A valine in a helix anchors this site on a GIY-YIG nuclease family protein from Hyphomicrobiales, with several side chains of the starting nanobody gathered around it. All structures and binding effects described here are computed, not measured.

Target: MDWSEFTAVADMKVTGDGNGIHVSITDVVSAQLTETVYVWLDGSGNALRIGTSKPKVSKRLLQYNRYINKALAGLGGGTPLWEANAWLDLVREQTLTAVVHQPPEIATVAGMVRPHLDIERLLIQQLNPRLNRSRR

Starting nanobody: QVQLQESGGGLVQAGGSLRLSCAASGRDISTFNMAWFRQTPGKEREFVAAIIRSTGKLLYADSVKGRLTISRGNAKNTVSLQMNVLKPDDTAVYYCAAIEPTPRYSTFYWGQGTQVTVSS

Modelled complex:
């Protein structure tokens, strides 16, 4: 996949004690983009997870800290434990990179729209990322 | 490699105006996200304003919206920050930044900074 229209905005690393994940913003300007598609990439540039954010993308990406670590601690939440363990296994081996794209607005019969949701859907369909799959 | 030189800083009374300029050399600013940051002693550099290279979208920190305006002159390879209705809280060293956004990492190139001092 050619990521040339995307910009690195955050990384995910293992915590100092080895038992959690930590997301840090690496580009504070790009982190403020809204109505975006983001992709978590492994060290080889393979897509692991594709998502969207209507508010500033940093807000969405930093939520990974809360939800994944809560699940790893056995405290529940929206992230299934298998997924949280998959994230942890990945960051124990490598730094993961979030890349972001804000698509241009397009004209429709209902007005201007930014098609970030449609791009997410098409990219998930094309790439079938490991951590977007519903099956085990 | 890009080199950045800020100018236009100085002393101004509260409510006044100032225009900062950032001259870039070595590379074309159209290839960067161009931004202004500011820093007061004992604090981290704070985002002020940016122009996104791909869309031309202007971004502003909430604290400066409506008072500060970022613009660029591609022919002159410059970025400017028009600063109006200045407050003592705007006192800081202002830095121009060129950010090369890539899918692997964003590289920040910084100017040396220019002091803005707003007196009451």
């Amino acid at each position: 996949m050619d990521w040339s229209e995307f910009t690195a905005v955050a990384d995910m690393k293992v915590t100092g004690d080895g038992n959690g994940i930590h997301v840090s913003i690496t580009d504070v300007v790009s982190a403020q983009l809204t109505e975006t598609v983001y992709v978590w990439l492994d060290g080889s540039g393979n897509a692991l997870r594709i998502g969207t954010s209507k508010p500033k993308v940093s807000k969405r990406l930093l939520q990974y800290n809360r939800y994944i670590n809560k699940a790893l601690a056995g405290l529940g939440g929206g992230t299934p434990l298998w997924e949280a363990n998959a994230w942890l296994d990945l960051v124990r081996e490598q730094t993961l990179t979030a890349v972001v794209h804000q698509p241009p607005e397009i004209a429709t019969v209902a007005g201007m729209v930014r098609p970030h949701l449609d791009i997410e859907r098409l990219l998930i369909q094309q790439l079938n990322p490991r951590l977007n799959r519903s099956r085990r | 490699q890009v080199q950045l030189q800020e100018s236009g800083g100085g002393l101004v009374q509260a409510g006044g105006s100032l225009r900062l300029s950032c001259a870039a050399s070595g590379r074309d600013i159209s290839t960067f996200n161009m931004a202004w940051f500011r820093q007061t002693p004992g604090k981290e550099r704070e985002f002020v304003a940016a122009i996104i290279r791909s869309t031309g979208k202007l971004l502003y920190a909430d604290s400066v919206k409506g008072r500060l305006t970022i613009s660029r002159g591609n022919a002159k390879n410059t970025v400017s920050l028009q600063m109006n209705v200045l407050k003592p809280d705007d006192t800081a060293v202002y830095y121009c930044a060129a950010i090369e956004p890539t899918p692997r990492y964003s590289t920040f190139y910084w100017g040396q900074g220019t002091q803005v001092t707003v007196s009451s």

Residues are numbered sequentially along each chain, not by an antibody scheme, and belong to the nanobody unless marked as the target's. At the start, framework residues F37 and F47 rest on that valine, target V29, while CDR3 reaches target W3, T7, A8 and D27.

Problem: K57 in CDR2 sits near target R114, another positive charge. Is the K57T variant predicted to bind more tightly or more loosely than the starting design?

Solution: More tightly. T57 and nearby T55 both form hydrogen bonds to target Q102. Trading charge repulsion for polar contacts probably explains the gain. This variant becomes the running best.

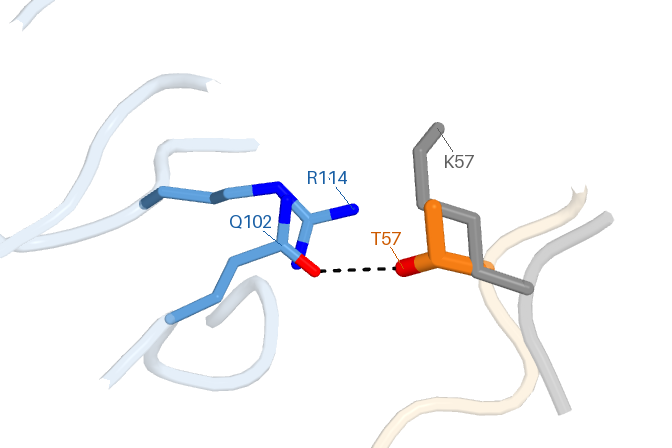
K57T near target Q102 and R114, with the old side chain gray, the new one orange and target residues blue. Throughout, dashed lines are the polar contacts of just the one model drawn; some don't hold up in repeat predictions, and the text doesn't count them.

Problem: T57 now hydrogen-bonds to target Q102. What is the predicted verdict on T57R?

Solution: Strongly detrimental. Both hydrogen bonds to target Q102 disappear, and a positive charge again faces target R114. Like lysine, arginine appears to be repelled here. T57 stays.

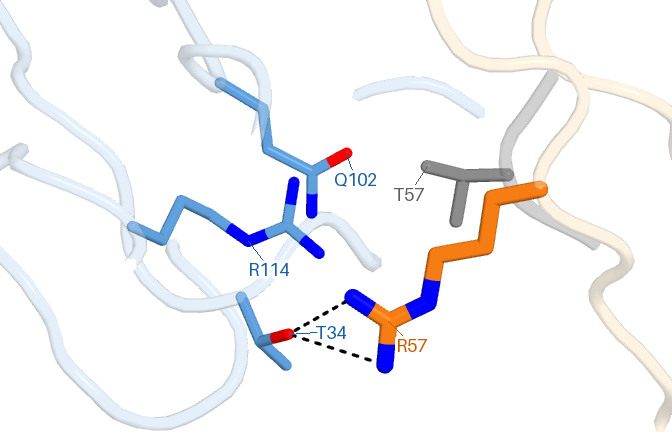
T57R with target T34, Q102 and R114.

Problem: P103 in CDR3 lies against target W3. What is P103R likely to do to binding?

Solution: It is predicted to diminish it sharply. No reliable bound arrangement emerges, so new contacts cannot be read. A long, charged side chain may not fit where the compact proline sits. P103 stays.

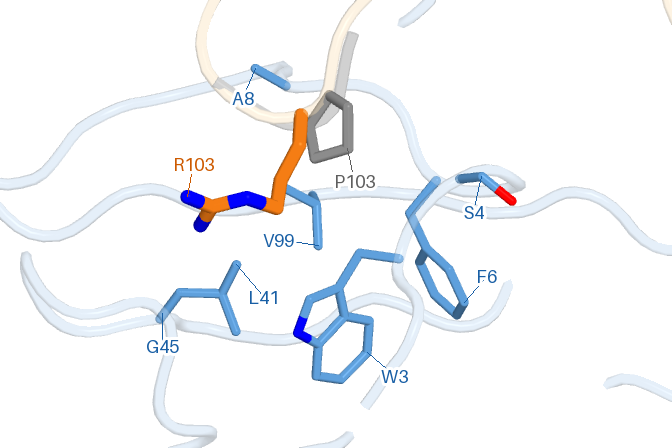
P103R with target residues including W3, F6 and A8.

Problem: I99 in CDR3 only grazes target D27 and V29 in the running best. True or false: the I99V variant is expected to outperform it.

Solution: True. V99 touches the same residues just as lightly, but F108 gains contact with target V28 and V29, while S106 loses its hydrogen bond to the backbone of target A8. Removing a methyl group may let the phenylalanine settle onto the valines. I99V is carried forward.

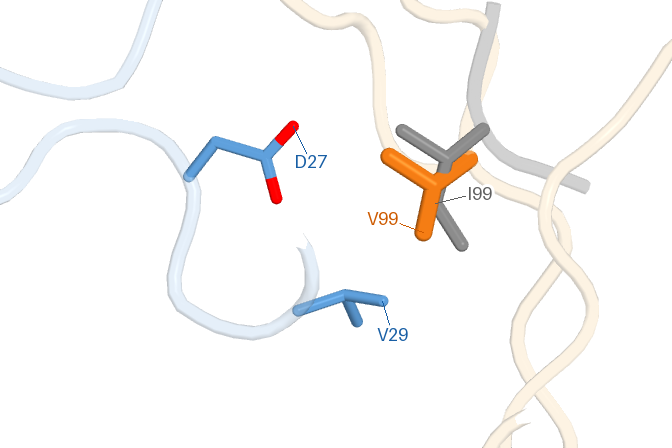
I99V beside target D27 and V29.

Problem: F108 in CDR3 now covers target D27, V28 and V29. Relative to the running best, is F108V a tighter or a looser binder in the prediction?

Solution: Much looser. V108 reaches only target V28. N33 gains contact with target V29 and V99 with target D27, but F37 loses target V29 and S106 loses its hydrogen bond to target D27. Valine seems too small to replace the ring, so F108 stays.

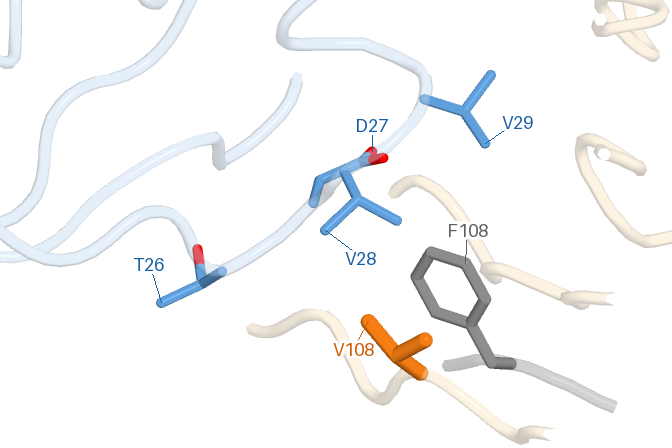
F108V with target T26, D27, V28 and V29.

Problem: P101 in CDR3 rests on target T7. What is the computed verdict on P101V?

Solution: Neutral. V101 makes the same contact, suggesting that another compact, nonpolar residue can do the job. The running best keeps P101.

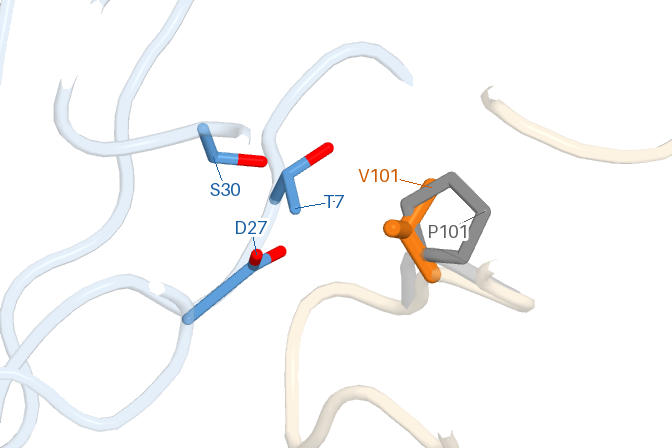
P101V with target T7, D27 and S30.

Problem: P103 leans on the ring of target W3. What is P103A likely to do to binding?

Solution: Next to nothing, by prediction. Alanine still meets target W3, so the proline ring itself appears dispensable. With no gain, the mutation is not kept.

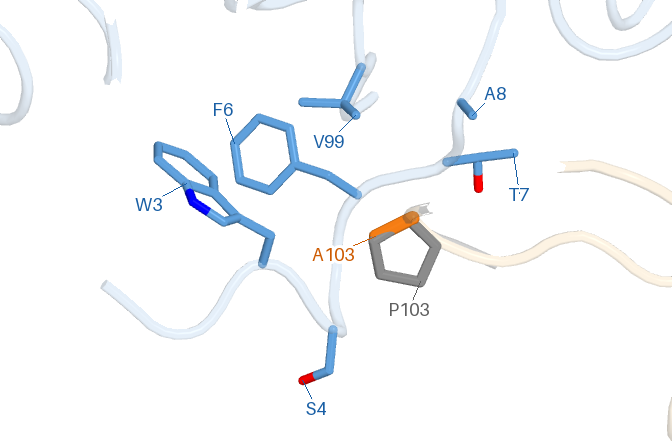
P103A with target W3 and surrounding residues.

Problem: N33 in CDR1 brushes target V29 and S30. True or false: the N33T variant is predicted to outperform the running best.

Solution: False, it is expected to underperform. T33 brushes only target V29. The shorter, branched side chain may fit less well, though such faint contacts explain little. N33 stays.

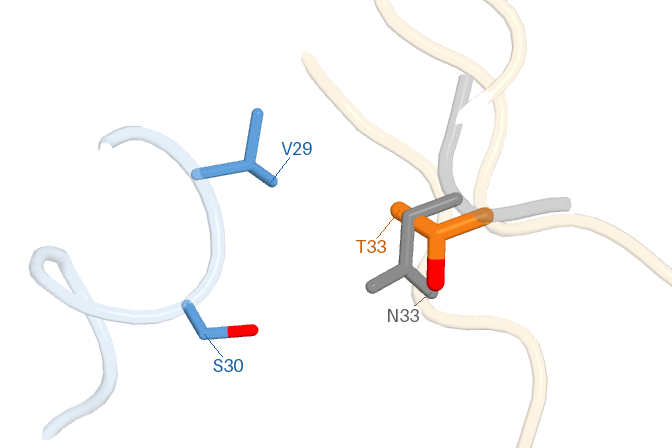
N33T beside target V29 and S30.

Problem: P101 contacts target T7. Is P101R modelled as a tighter or a looser binder than the running best?

Solution: Far looser, with no dependable placement on the target. Since valine is tolerated here, arginine's length or charge is a likelier cause than the loss of proline. The mutation is dropped.

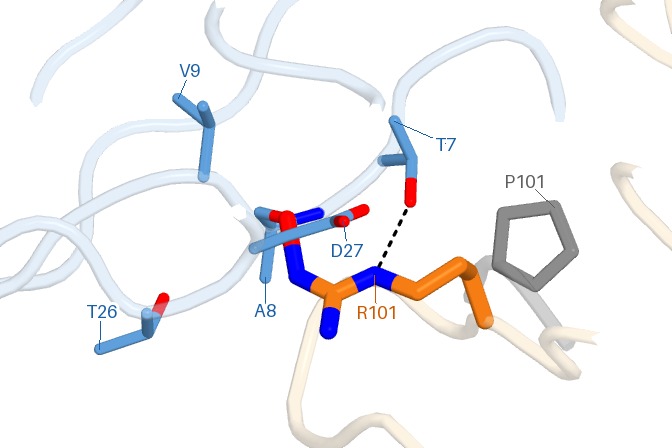
P101R with target residues including T7, A8 and D27.

Problem: F108 spreads across target D27, V28 and V29. What is the predicted verdict on F108R?

Solution: Severely detrimental, and the complex cannot be modelled with confidence. Arginine could in principle pair with the aspartate, but it is a poor partner for two valines. Together with F108V, this suggests a need for a broad hydrophobic side chain. F108 stays.

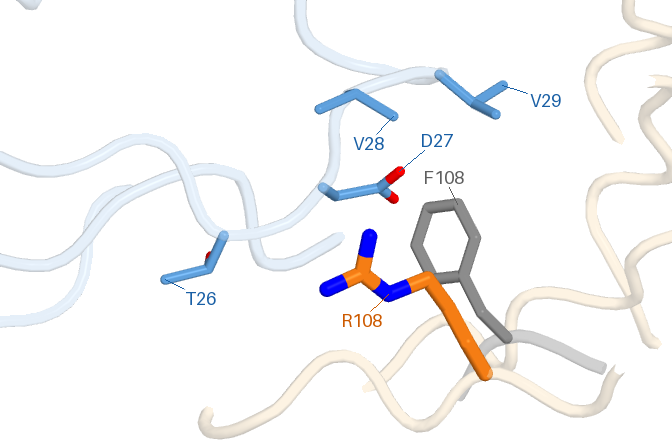
F108R with target T26, D27, V28 and V29.

Problem: L59 in CDR2 sits against target Q32. What is L59W likely to do to binding?

Solution: It is predicted to weaken it greatly, leaving the binding arrangement uncertain. Tryptophan's double ring may be too bulky for the space beside the target helix. L59 stays.

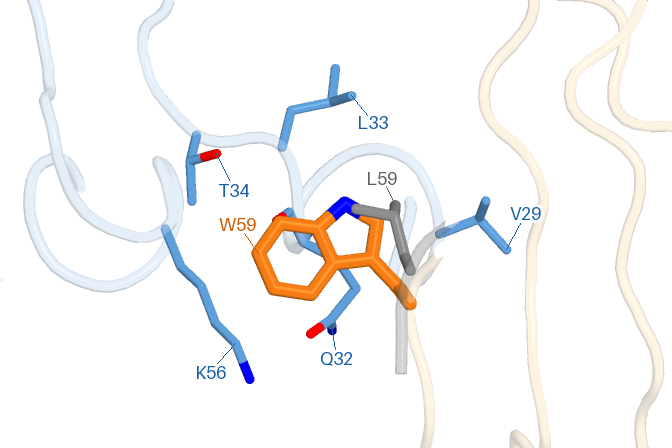
L59W with target residues including V29, Q32 and L33.

Problem: R104 in CDR3 makes glancing contact with target A8. True or false: the R104F variant is expected to outperform the running best.

Solution: False, it is predicted to fall behind. F104 touches target A8 just as faintly, so the contacts do not explain the loss. R104 stays.

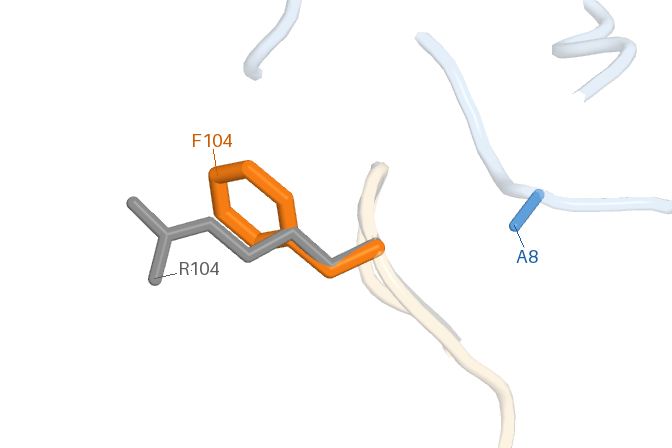
R104F near target A8.

Problem: T102 in CDR3 shares a backbone-to-backbone hydrogen bond with target A8. Relative to the running best, is T102S predicted to bind more tightly or more loosely?

Solution: More tightly. S102 keeps the same bond, and no new contact accounts for the gain. Possibly the unbranched serine lets the loop sit more comfortably. T102S joins the running best.

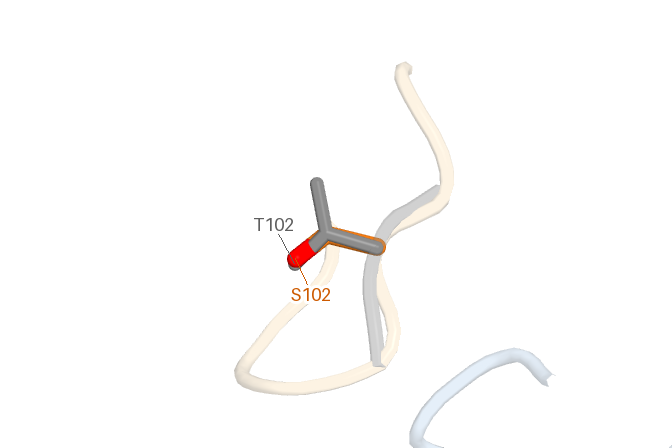
T102S, with no target residue close enough to be drawn.

Problem: S54 in CDR2 has no lasting contact with the target. What is the computed verdict on S54R?

Solution: Neutral, although R54 forms a salt bridge with target E5. Such a pair may only repay the cost of shedding water and immobilizing a long side chain. The mutation is not kept.

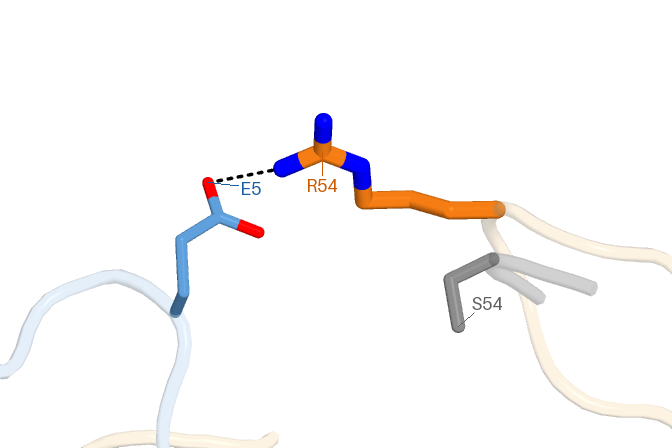
S54R with target E5.

Problem: P103 still rests on target W3. What is P103V likely to do to binding?

Solution: It is predicted to diminish it. V103 keeps the contact with target W3, but F47 loses its contact with target V29. Alanine is tolerated here while valine and arginine are not, suggesting a tight space where branching or length shifts the nanobody. P103 stays.

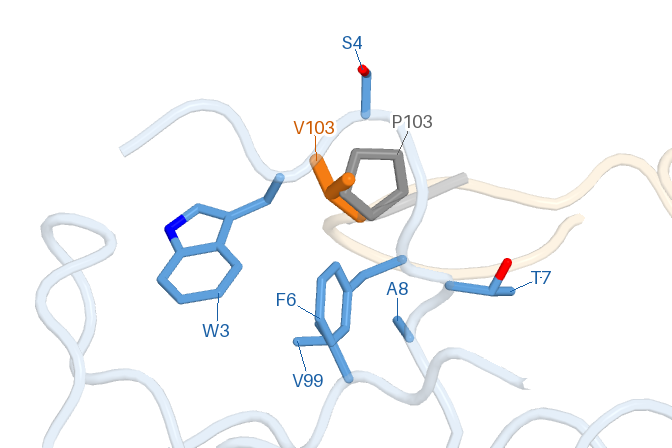
P103V with target W3 and surrounding residues.

Problem: T55 in CDR2 now only skims target Q102. True or false: the T55S variant is predicted to outperform the running best.

Solution: False, the two are expected roughly to tie. Serine keeps the hydroxyl and the light contact, so threonine's methyl group seems to add little. T55 stays.

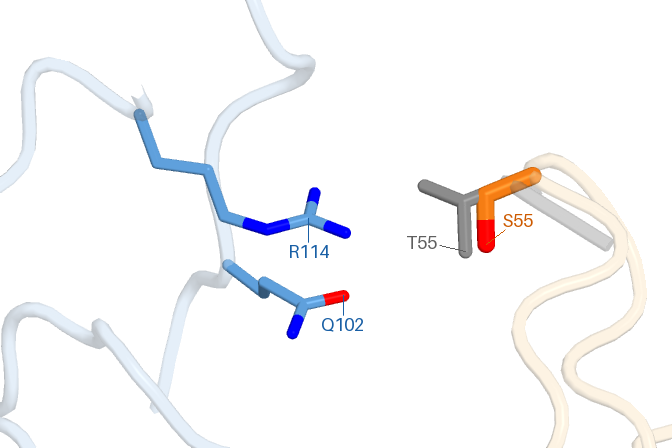
T55S near target Q102 and R114.

Problem: The nanobody's S30, in CDR1, makes no consistent contact with the target. Is S30D modelled as a tighter or a looser binder than the running best?

Solution: Neither; predicted affinity is about the same. The aspartate also finds no steady partner, so its charge probably has little to act on. The mutation is not kept.

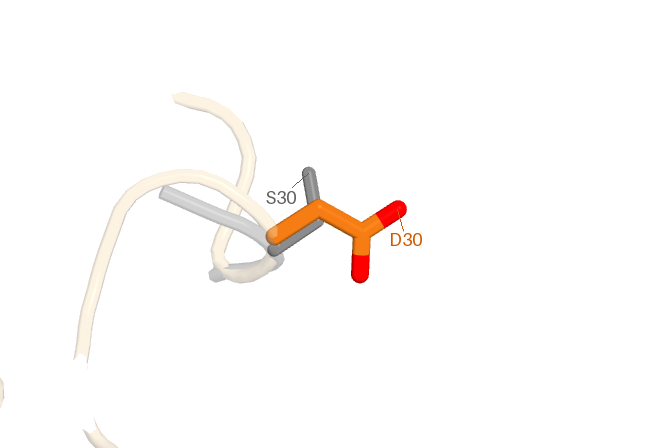
S30D, with no target residue close enough to be drawn.

Problem: Y105 in CDR3 lightly touches target A8. What is the predicted verdict on Y105G?

Solution: Neutral. Glycine keeps the same faint contact, which suggests that the tyrosine ring contributes little to this interface. Y105 stays.

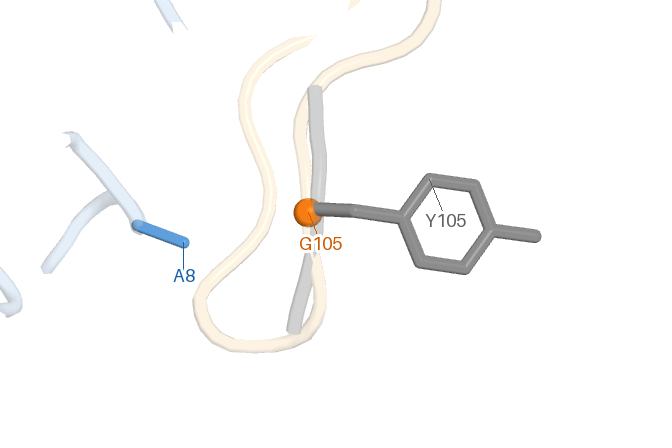
Y105G near target A8.

The best design overall carries K57T, I99V and T102S. It is predicted to bind far better than the starting nanobody, and its interface is modelled with confidence.

Final nanobody: QVQLQESGGGLVQAGGSLRLSCAASGRDISTFNMAWFRQTPGKEREFVAAIIRSTGTLLYADSVKGRLTISRGNAKNTVSLQMNVLKPDDTAVYYCAAVEPSPRYSTFYWGQGTQVTVSS

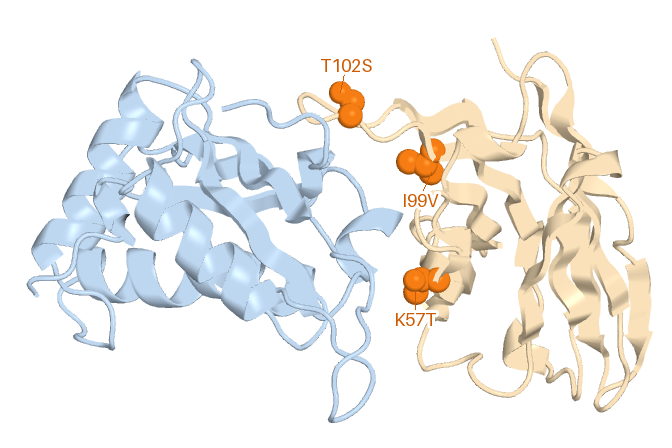
The final complex, with the target pale blue, the nanobody pale orange and the side chains that differ from the start as orange spheres.

The predictions favor a hydrophobic cover over target V28 and V29. F37 and F108 meet both valines, F47 bridges target V29 and Q32, and I52 and L59 rest on target L33 and Q32, respectively. Position 108 does best with its aromatic ring, apparently helped by valine rather than isoleucine at 99. Leucine is preferred to tryptophan at 59, and asparagine to threonine at 33.

Along CDR3, they favor compact side chains: proline or valine at 101 against target T7, serine at 102 with its backbone bonded to target A8, and proline or alanine at 103 against target W3. S106 supplies a hydrogen bond to target D27. Near target R114, position 57 does best with uncharged threonine, although its hydrogen bond to target Q102 is not among the final design's steady contacts.

The predictions argue against a positive charge at 57, arginine at 101, 103 or 108, valine at 103 or 108, and phenylalanine at 104. The substitutions tried at peripheral positions 30, 54, 55 and 105 make little difference to predicted binding, even when one adds a salt bridge.